# Mutations in a minibinder against yeast Nup53

The target is the Nup35-type RRM domain of nucleoporin NUP53 from *Saccharomyces cerevisiae*.

Target sequence: NWDDHAIIIFGYPETIANSIILHFANFGEILEDFRVIKDFKKLNSKNMSKSPSLTAQKYPIYTGDGWVKLTYKSELSKSRALQENGIIMNGTLIGCVSYSPAALKQ

Starting binder sequence: MDREEELQILYIVAEAETRLLEKLVKALKDEGSPDAKRILKFFEKEIEDAKGDIRYYIRVLRRLRREAEEILEEHA

Predicted complex (target, then binder):
């Protein structure tokens, strides 16, 4: 049950990846559970999944050096997040673009 | 993580980084300093050399963006 409300955030140095995810979690519930991977264990956002083992099976984490995929529960949250394209965080210009499920291979 | 999906995401990132760079490249050309001209010529070569390796290509694009931002801020 893949969800359409995904974005790709990019352009940040990996050292602030946790801050990036926390910032974007403020726009709504994020379906991936980033608390299960070592680099993000300290994330403590009320908009993160409460059931990590079940969530990991449905919403696998896609992340790499300076980029991350986030899936929102609602399209409104995704739309709010997309307005952040071009913000400056920690001196760095942050990019944010829509990720369409139609581009996924099933 | 699915390798094919990761590649699709990397191509999306590369395209998006390129679109951000278009604005910065224009600003560097308008600024016209020796540093701006040198960086534009250097990265034209680096970008061409990085074709064929998507991860390296993205790293080159990010380096150009950081250098461009630094030059434009310094000369603002």
């Amino acid at each position: 049950n893949w969800d359409d409300h995904a974005i790709i955030i990019f352009g940040y140095p990996e050292t602030i990846a946790n801050s990036i995810i926390l910032h974007f979690a403020n726009f709504g519930e994020i379906l991936e559970d980033f608390r299960v991977i070592k680099d993000f264990k300290k994330l403590n956002s009320k908009n993160m999944s409460k059931s990590p083992s079940l969530t990991a099976q449905k919403y696998p984490i896609y992340t790499g050096d300076g980029w991350v995929k986030l899936t929102y529960k609602s399209e409104l949250s995704k739309s709010r997040a997309l307005q952040e394209n071009g913000i400056i965080m920690n001196g760095t210009l942050i990019g944010c673009v829509s990720y369409s499920p139609a581009a996924l291979k099933q | 993580m699915d390798r094919e999906e990761e590649l699709q995401i990397l191509y999306i990132v590369a395209e998006a980084e390129t679109r951000l760079l278009e604005k910065l490249v224009k600003a560097l050309k308008d600024e016209g300093s020796p540093d701006a001209k040198r960086i534009l010529k250097f990265f034209e070569k680096e970008i061409e050399d990085a074709k064929g390796d998507i991860r390296y290509y993205i790293r080159v694009l990010r380096r150009l963006r950081r250098e461009a931002e630094e030059i434009l801020e310094e000369h603002a």

All structures here are predicted, and every binding outcome is computed from them rather than measured.

## p.Gln8Asp + p.Glu17Phe

With p.Gln8Asp + p.Glu17Phe in helix 1, the binder is predicted to bind less avidly than its parent, the starting design. Phe17 keeps the glutamate's contact with target Phe10 and adds target Gly11, while Asp8 rests against target Leu104. In helix 3, however, binder Arg62 and Arg65 each lose a hydrogen bond to the target backbone, which may outweigh the added packing.

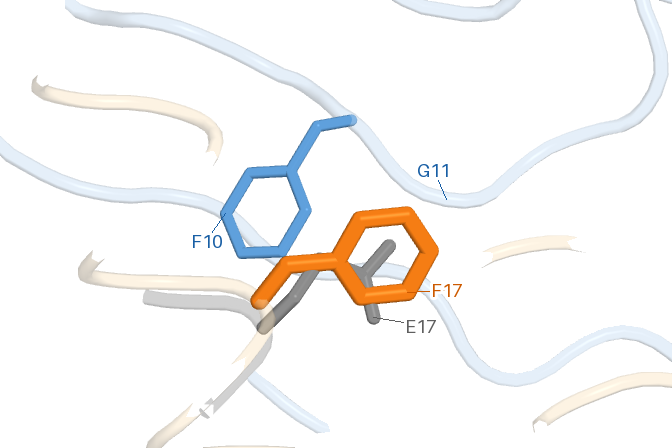
The p.Glu17Phe site, with the old side chain in gray, the new one in orange and target Phe10 and Gly11 in blue. Dashes in these pictures mark polar contacts in a single prediction; some don't hold up in repeat predictions, and the text doesn't count them.

## p.Gln8Glu + p.Arg65Lys

For p.Gln8Glu + p.Arg65Lys, predicted affinity worsens. Glu8 reaches target Pro101, and Lys65 preserves the arginine's hydrogen bonds to the backbone of target Gly11 and Leu93. The cost may lie along helix 1, where binder Glu6, Ile9 and Val13 lose contact with target Trp67, Ile8 and Phe10, respectively.

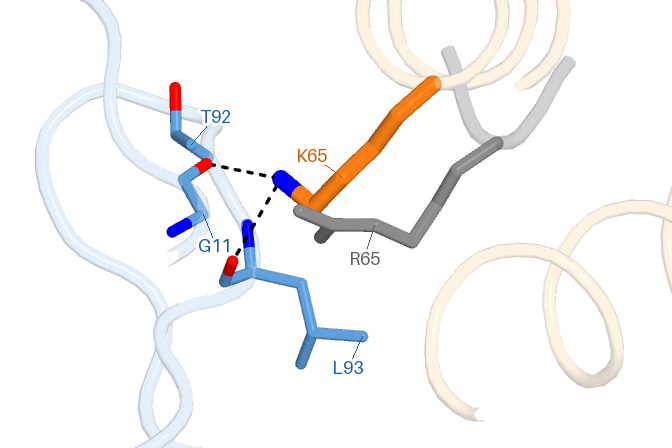
The p.Arg65Lys site beside target Gly11, Thr92 and Leu93.

## p.Glu6Trp + p.Val13Tyr

Relative to the parent, p.Glu6Trp + p.Val13Tyr is predicted to strongly disfavor complex formation. Both original helix 1 residues lie against target Trp67, and Val13 also meets target Phe10. Large rings may not fit over this aromatic surface, but the mutant cannot be placed reliably on the target, so crowding is only an inference.

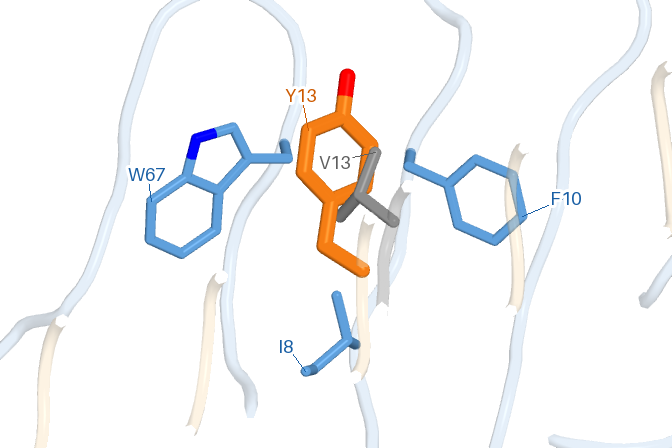
The p.Val13Tyr site with target Ile8, Phe10 and Trp67.

## p.Arg65Lys

With p.Arg65Lys alone, the modelled binder probably binds less avidly. Lysine retains both hydrogen bonds to the target backbone and leans against target Leu93. Elsewhere, binder Leu20 parts from target Phe10 and binder Arg62 loses its salt bridge to target Asp65, perhaps offsetting new contacts near the binder's N terminus.

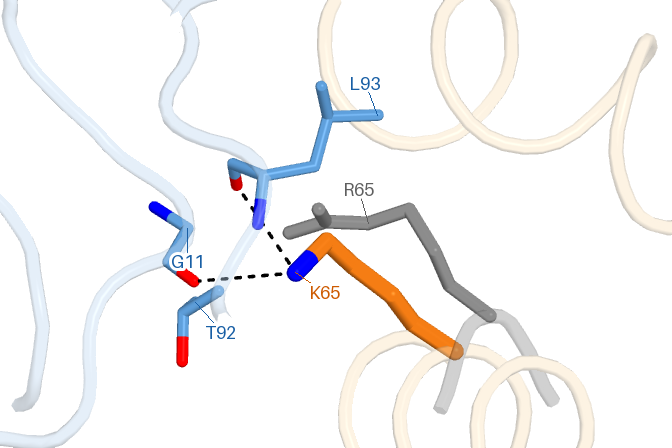
Target Gly11, Thr92 and Leu93 around p.Arg65Lys.

## p.Glu6Phe + p.Leu20Val

The pair p.Glu6Phe + p.Leu20Val sharply worsens computed affinity. Phe6 touches target Tyr62 as well as Trp67. Val20, however, only grazes target Phe10, whereas leucine reached both that ring and target Leu93. Binder Val13 also loses target Phe10, suggesting a poorly covered hydrophobic patch, although neither mutation is isolated here.

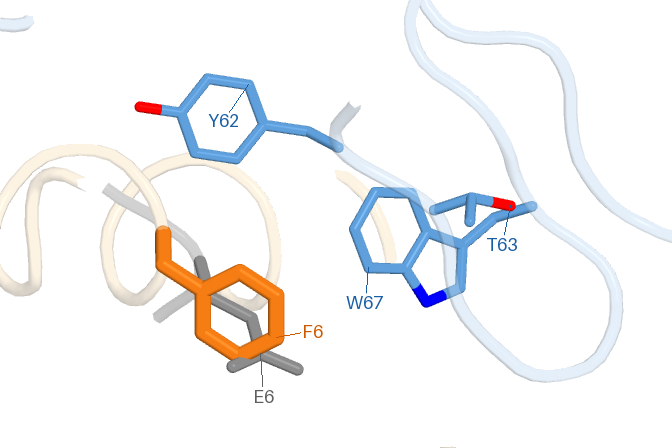
The p.Glu6Phe site with target Tyr62, Thr63 and Trp67.

## p.Glu6Tyr

Compared with the parent, p.Glu6Tyr probably disfavors the predicted complex. Tyr6 spans target Tyr62 and Trp67, but binder Val13 and Leu20 both lose contact with target Phe10. A ring at position 6 may gain local packing at the expense of the fit farther along helix 1.

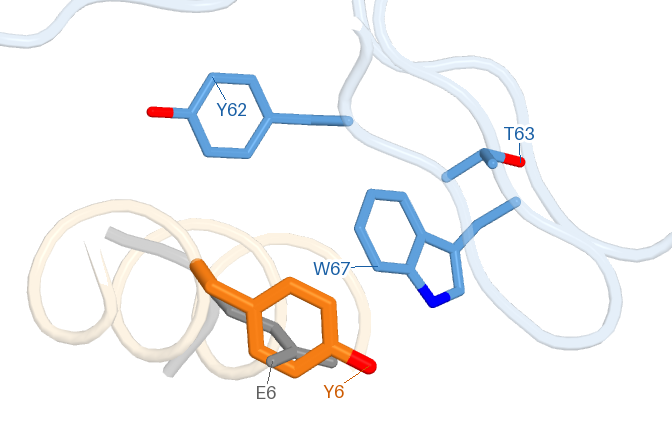
Target Tyr62, Thr63 and Trp67 around p.Glu6Tyr.

## p.Leu20Ile

With p.Leu20Ile, the binder is expected to bind far less avidly. The parent's Leu20 bridges target Phe10 and Leu93, while the mutant has no dependable binding geometry to compare. Isoleucine, like valine, branches close to the backbone, so it may suit this helical site poorly despite being as hydrophobic as leucine.

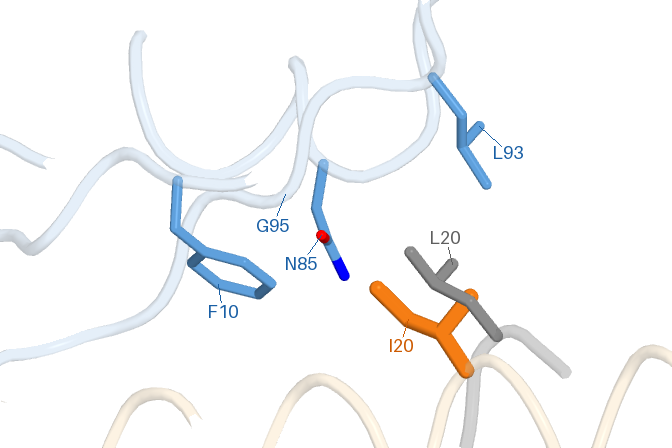
The p.Leu20Ile site with target Phe10, Asn85, Leu93 and Gly95.

## p.Glu5Val + p.Gln8Glu + p.Arg62Ser

For p.Glu5Val + p.Gln8Glu + p.Arg62Ser, predicted affinity improves, and this design replaces the starting one as parent. Val5 stays against target Tyr62 but gives up the glutamate's hydrogen bonds to target Tyr62 and Tyr99 and its salt bridge to target Lys69. Ser62 likewise gives up the arginine's bonds to target Asp65.

Where glutamine hardly engaged, Glu8 lies against target Tyr99 and Pro101 and hydrogen-bonds to Tyr99 and the backbone of target Ala102. These contacts may repay the losses. Glu8 also appeared in a poorer design, however, so the gain belongs to the combination.

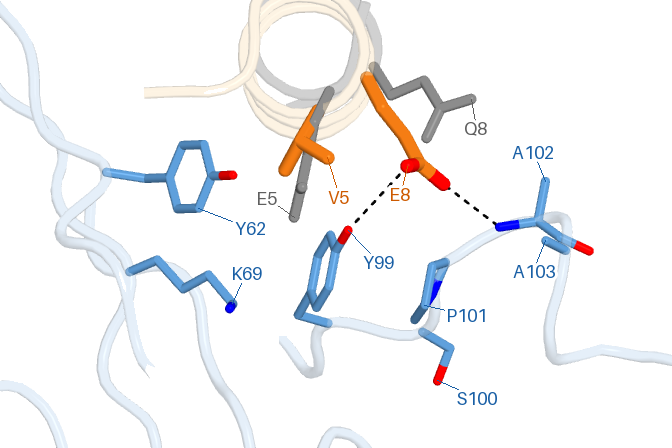
The p.Glu5Val + p.Gln8Glu sites with target Tyr62, Lys69, Tyr99, Pro101 and Ala102.

## p.Asp2Ser + p.Glu69Leu

Relative to the new parent, p.Asp2Ser + p.Glu69Leu is predicted to favor complex formation, and both mutations are carried forward. In the N-terminal loop, Ser2 keeps the aspartate's packing and backbone hydrogen bond with target Tyr62. In helix 3, Leu69 only brushes target Leu93, as glutamate did, while binder Glu8 loses its bond to target Ala102. Leucine may suit its nonpolar neighbor better, but the contacts do not explain the gain.

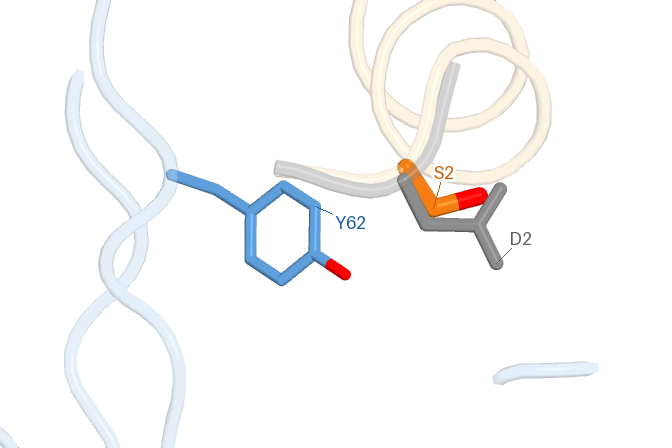
The p.Asp2Ser site beside target Tyr62.

## p.Ser2Tyr + p.Val5Leu

With p.Ser2Tyr + p.Val5Leu, the binder is expected to hold the target less tightly. Both larger side chains still meet target Tyr62, but position 2 loses its backbone hydrogen bond and binder Met1 leaves that ring. Binder Ile9 also separates from target Lys69 and Tyr99, so the added bulk may unseat the start of helix 1.

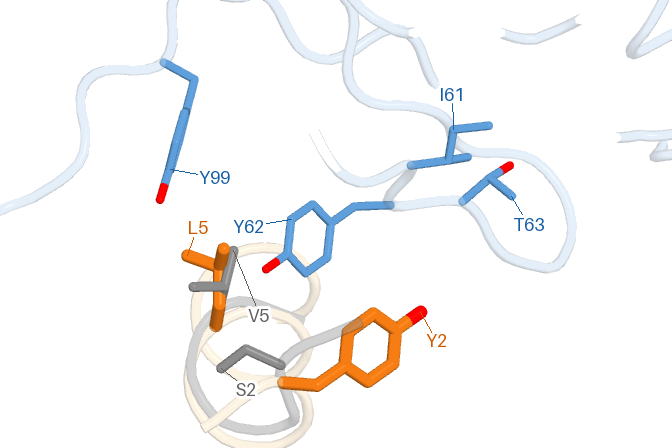
The p.Ser2Tyr + p.Val5Leu sites with target Ile61, Tyr62, Thr63 and Tyr99.

## p.Ile9Ala

The mutation p.Ile9Ala worsens computed affinity. From helix 1, Ile9 nestles among target Ile8, Tyr62, Trp67, Lys69 and Tyr99, of which alanine reaches only Trp67. The lone methyl group probably leaves this site underfilled, and new contacts from binder Val5, Glu6 and Glu8 appear not to compensate.

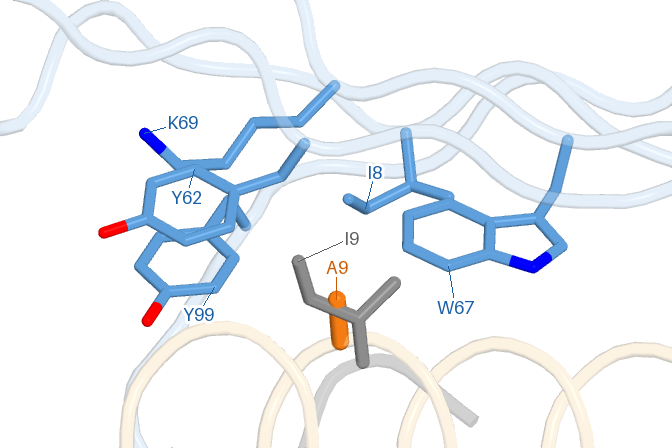
The p.Ile9Ala site among target Ile8, Tyr62, Trp67, Lys69 and Tyr99.

## p.Arg65Lys with Ser62 and Leu69 present

Against the current parent, p.Arg65Lys is predicted to favor complex formation and is retained. Lys65 keeps the hydrogen bond to the backbone of target Leu93 and adds packing there. Binder Ser62 gains a hydrogen bond to the backbone of target Gly11, and binder Leu69 reaches target Ile88.

The same mutation was probably unfavorable in the starting design. Its helix 3 neighbors may account for the difference, since binder Arg62 is no longer there to lose a salt bridge and position 69 is now hydrophobic.

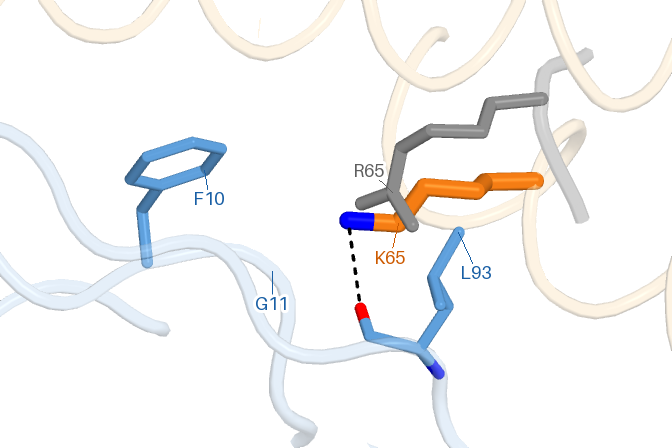
The p.Arg65Lys site with target Phe10, Gly11 and Leu93.

## p.Val5Met + p.Ile9Tyr

With p.Val5Met + p.Ile9Tyr, the modelled binder binds less avidly. Met5 touches target Tyr62 as valine did, and Tyr9 keeps the isoleucine's partners while adding a hydrogen bond to target Lys69. However, binder Ser2 and Glu6 lose packing with target Tyr62 and Trp67, respectively, and binder Glu8 loses its hydrogen bond to target Tyr99. The larger pair may displace these neighbors.

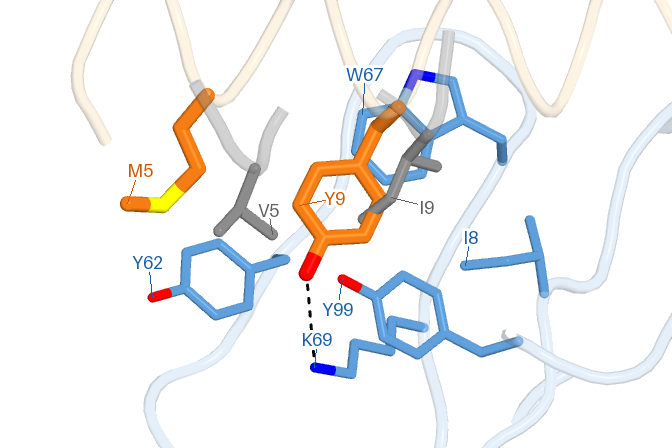
The p.Val5Met + p.Ile9Tyr sites with target Ile8, Tyr62, Trp67, Lys69 and Tyr99.

## p.Ser2Asp + p.Ala16Gly

For p.Ser2Asp + p.Ala16Gly, predicted affinity improves slightly, and both mutations are kept. The restored Asp2 engages target Tyr62 just as serine did. In helix 1, Gly16 retains little of the alanine's contact with target Phe10, and in helix 3, binder Ser62 loses its bond to target Gly11. These changes offer no clear reason for the small gain.

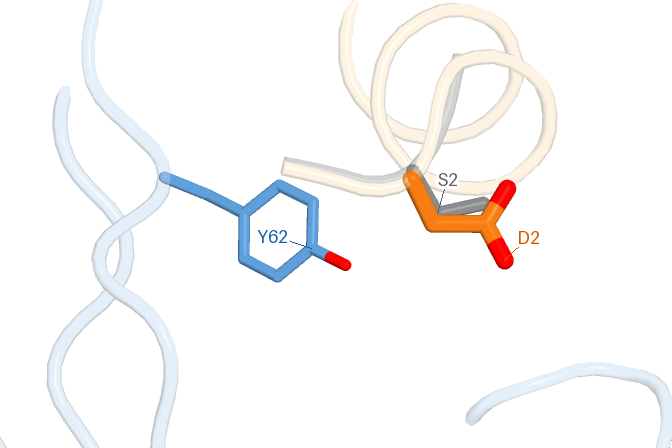
The p.Ser2Asp site beside target Tyr62.

## The best design and what the predictions favor

The best design carries p.Glu5Val + p.Gln8Glu + p.Ala16Gly + p.Arg62Ser + p.Arg65Lys + p.Glu69Leu. Its interface is modelled with confidence, and it is predicted to bind far better than the starting design.

Final binder sequence: MDREVELEILYIVAEGETRLLEKLVKALKDEGSPDAKRILKFFEKEIEDAKGDIRYYIRVLSRLKREALEILEEHA

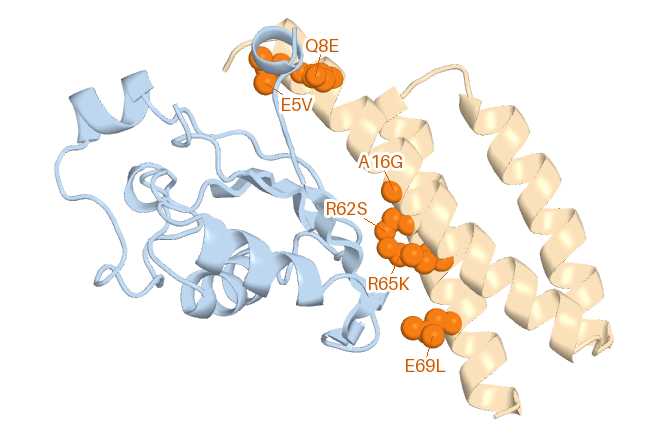
The whole final complex, with the target in pale blue, the binder in pale orange and side chains that differ from the start as orange spheres.

The predictions favor a binder whose helix 1 lays medium-sized aliphatic side chains across the target's hydrophobic sheet and adjoining loops. Ile9 fills the site around target Tyr62, Trp67 and Tyr99, supported by binder Leu10 and Ile12. Binder Val13 spans target Phe10 and Trp67, and binder Leu20 joins target Phe10 to Leu93.

At one edge, the favored combination sets the binder's N-terminal loop and a compact Val5 against target Tyr62, while binder Glu8 hydrogen-bonds to target Tyr99 and Ala102. At the other, binder Leu69 meets target Ile88 and binder Lys65 bonds to the backbone of target Leu93. That lysine is favored only in the background that includes binder Ser62 and Leu69.

The predictions argue against alanine at binder position 9, beta-branched residues at 20 and probably aromatic rings at 6. Bulkier residues at 2, 5, 9, 13 and 17 also fare poorly, although only paired mutations support this. Across the series, a new local contact often fails to help when established contacts elsewhere are lost.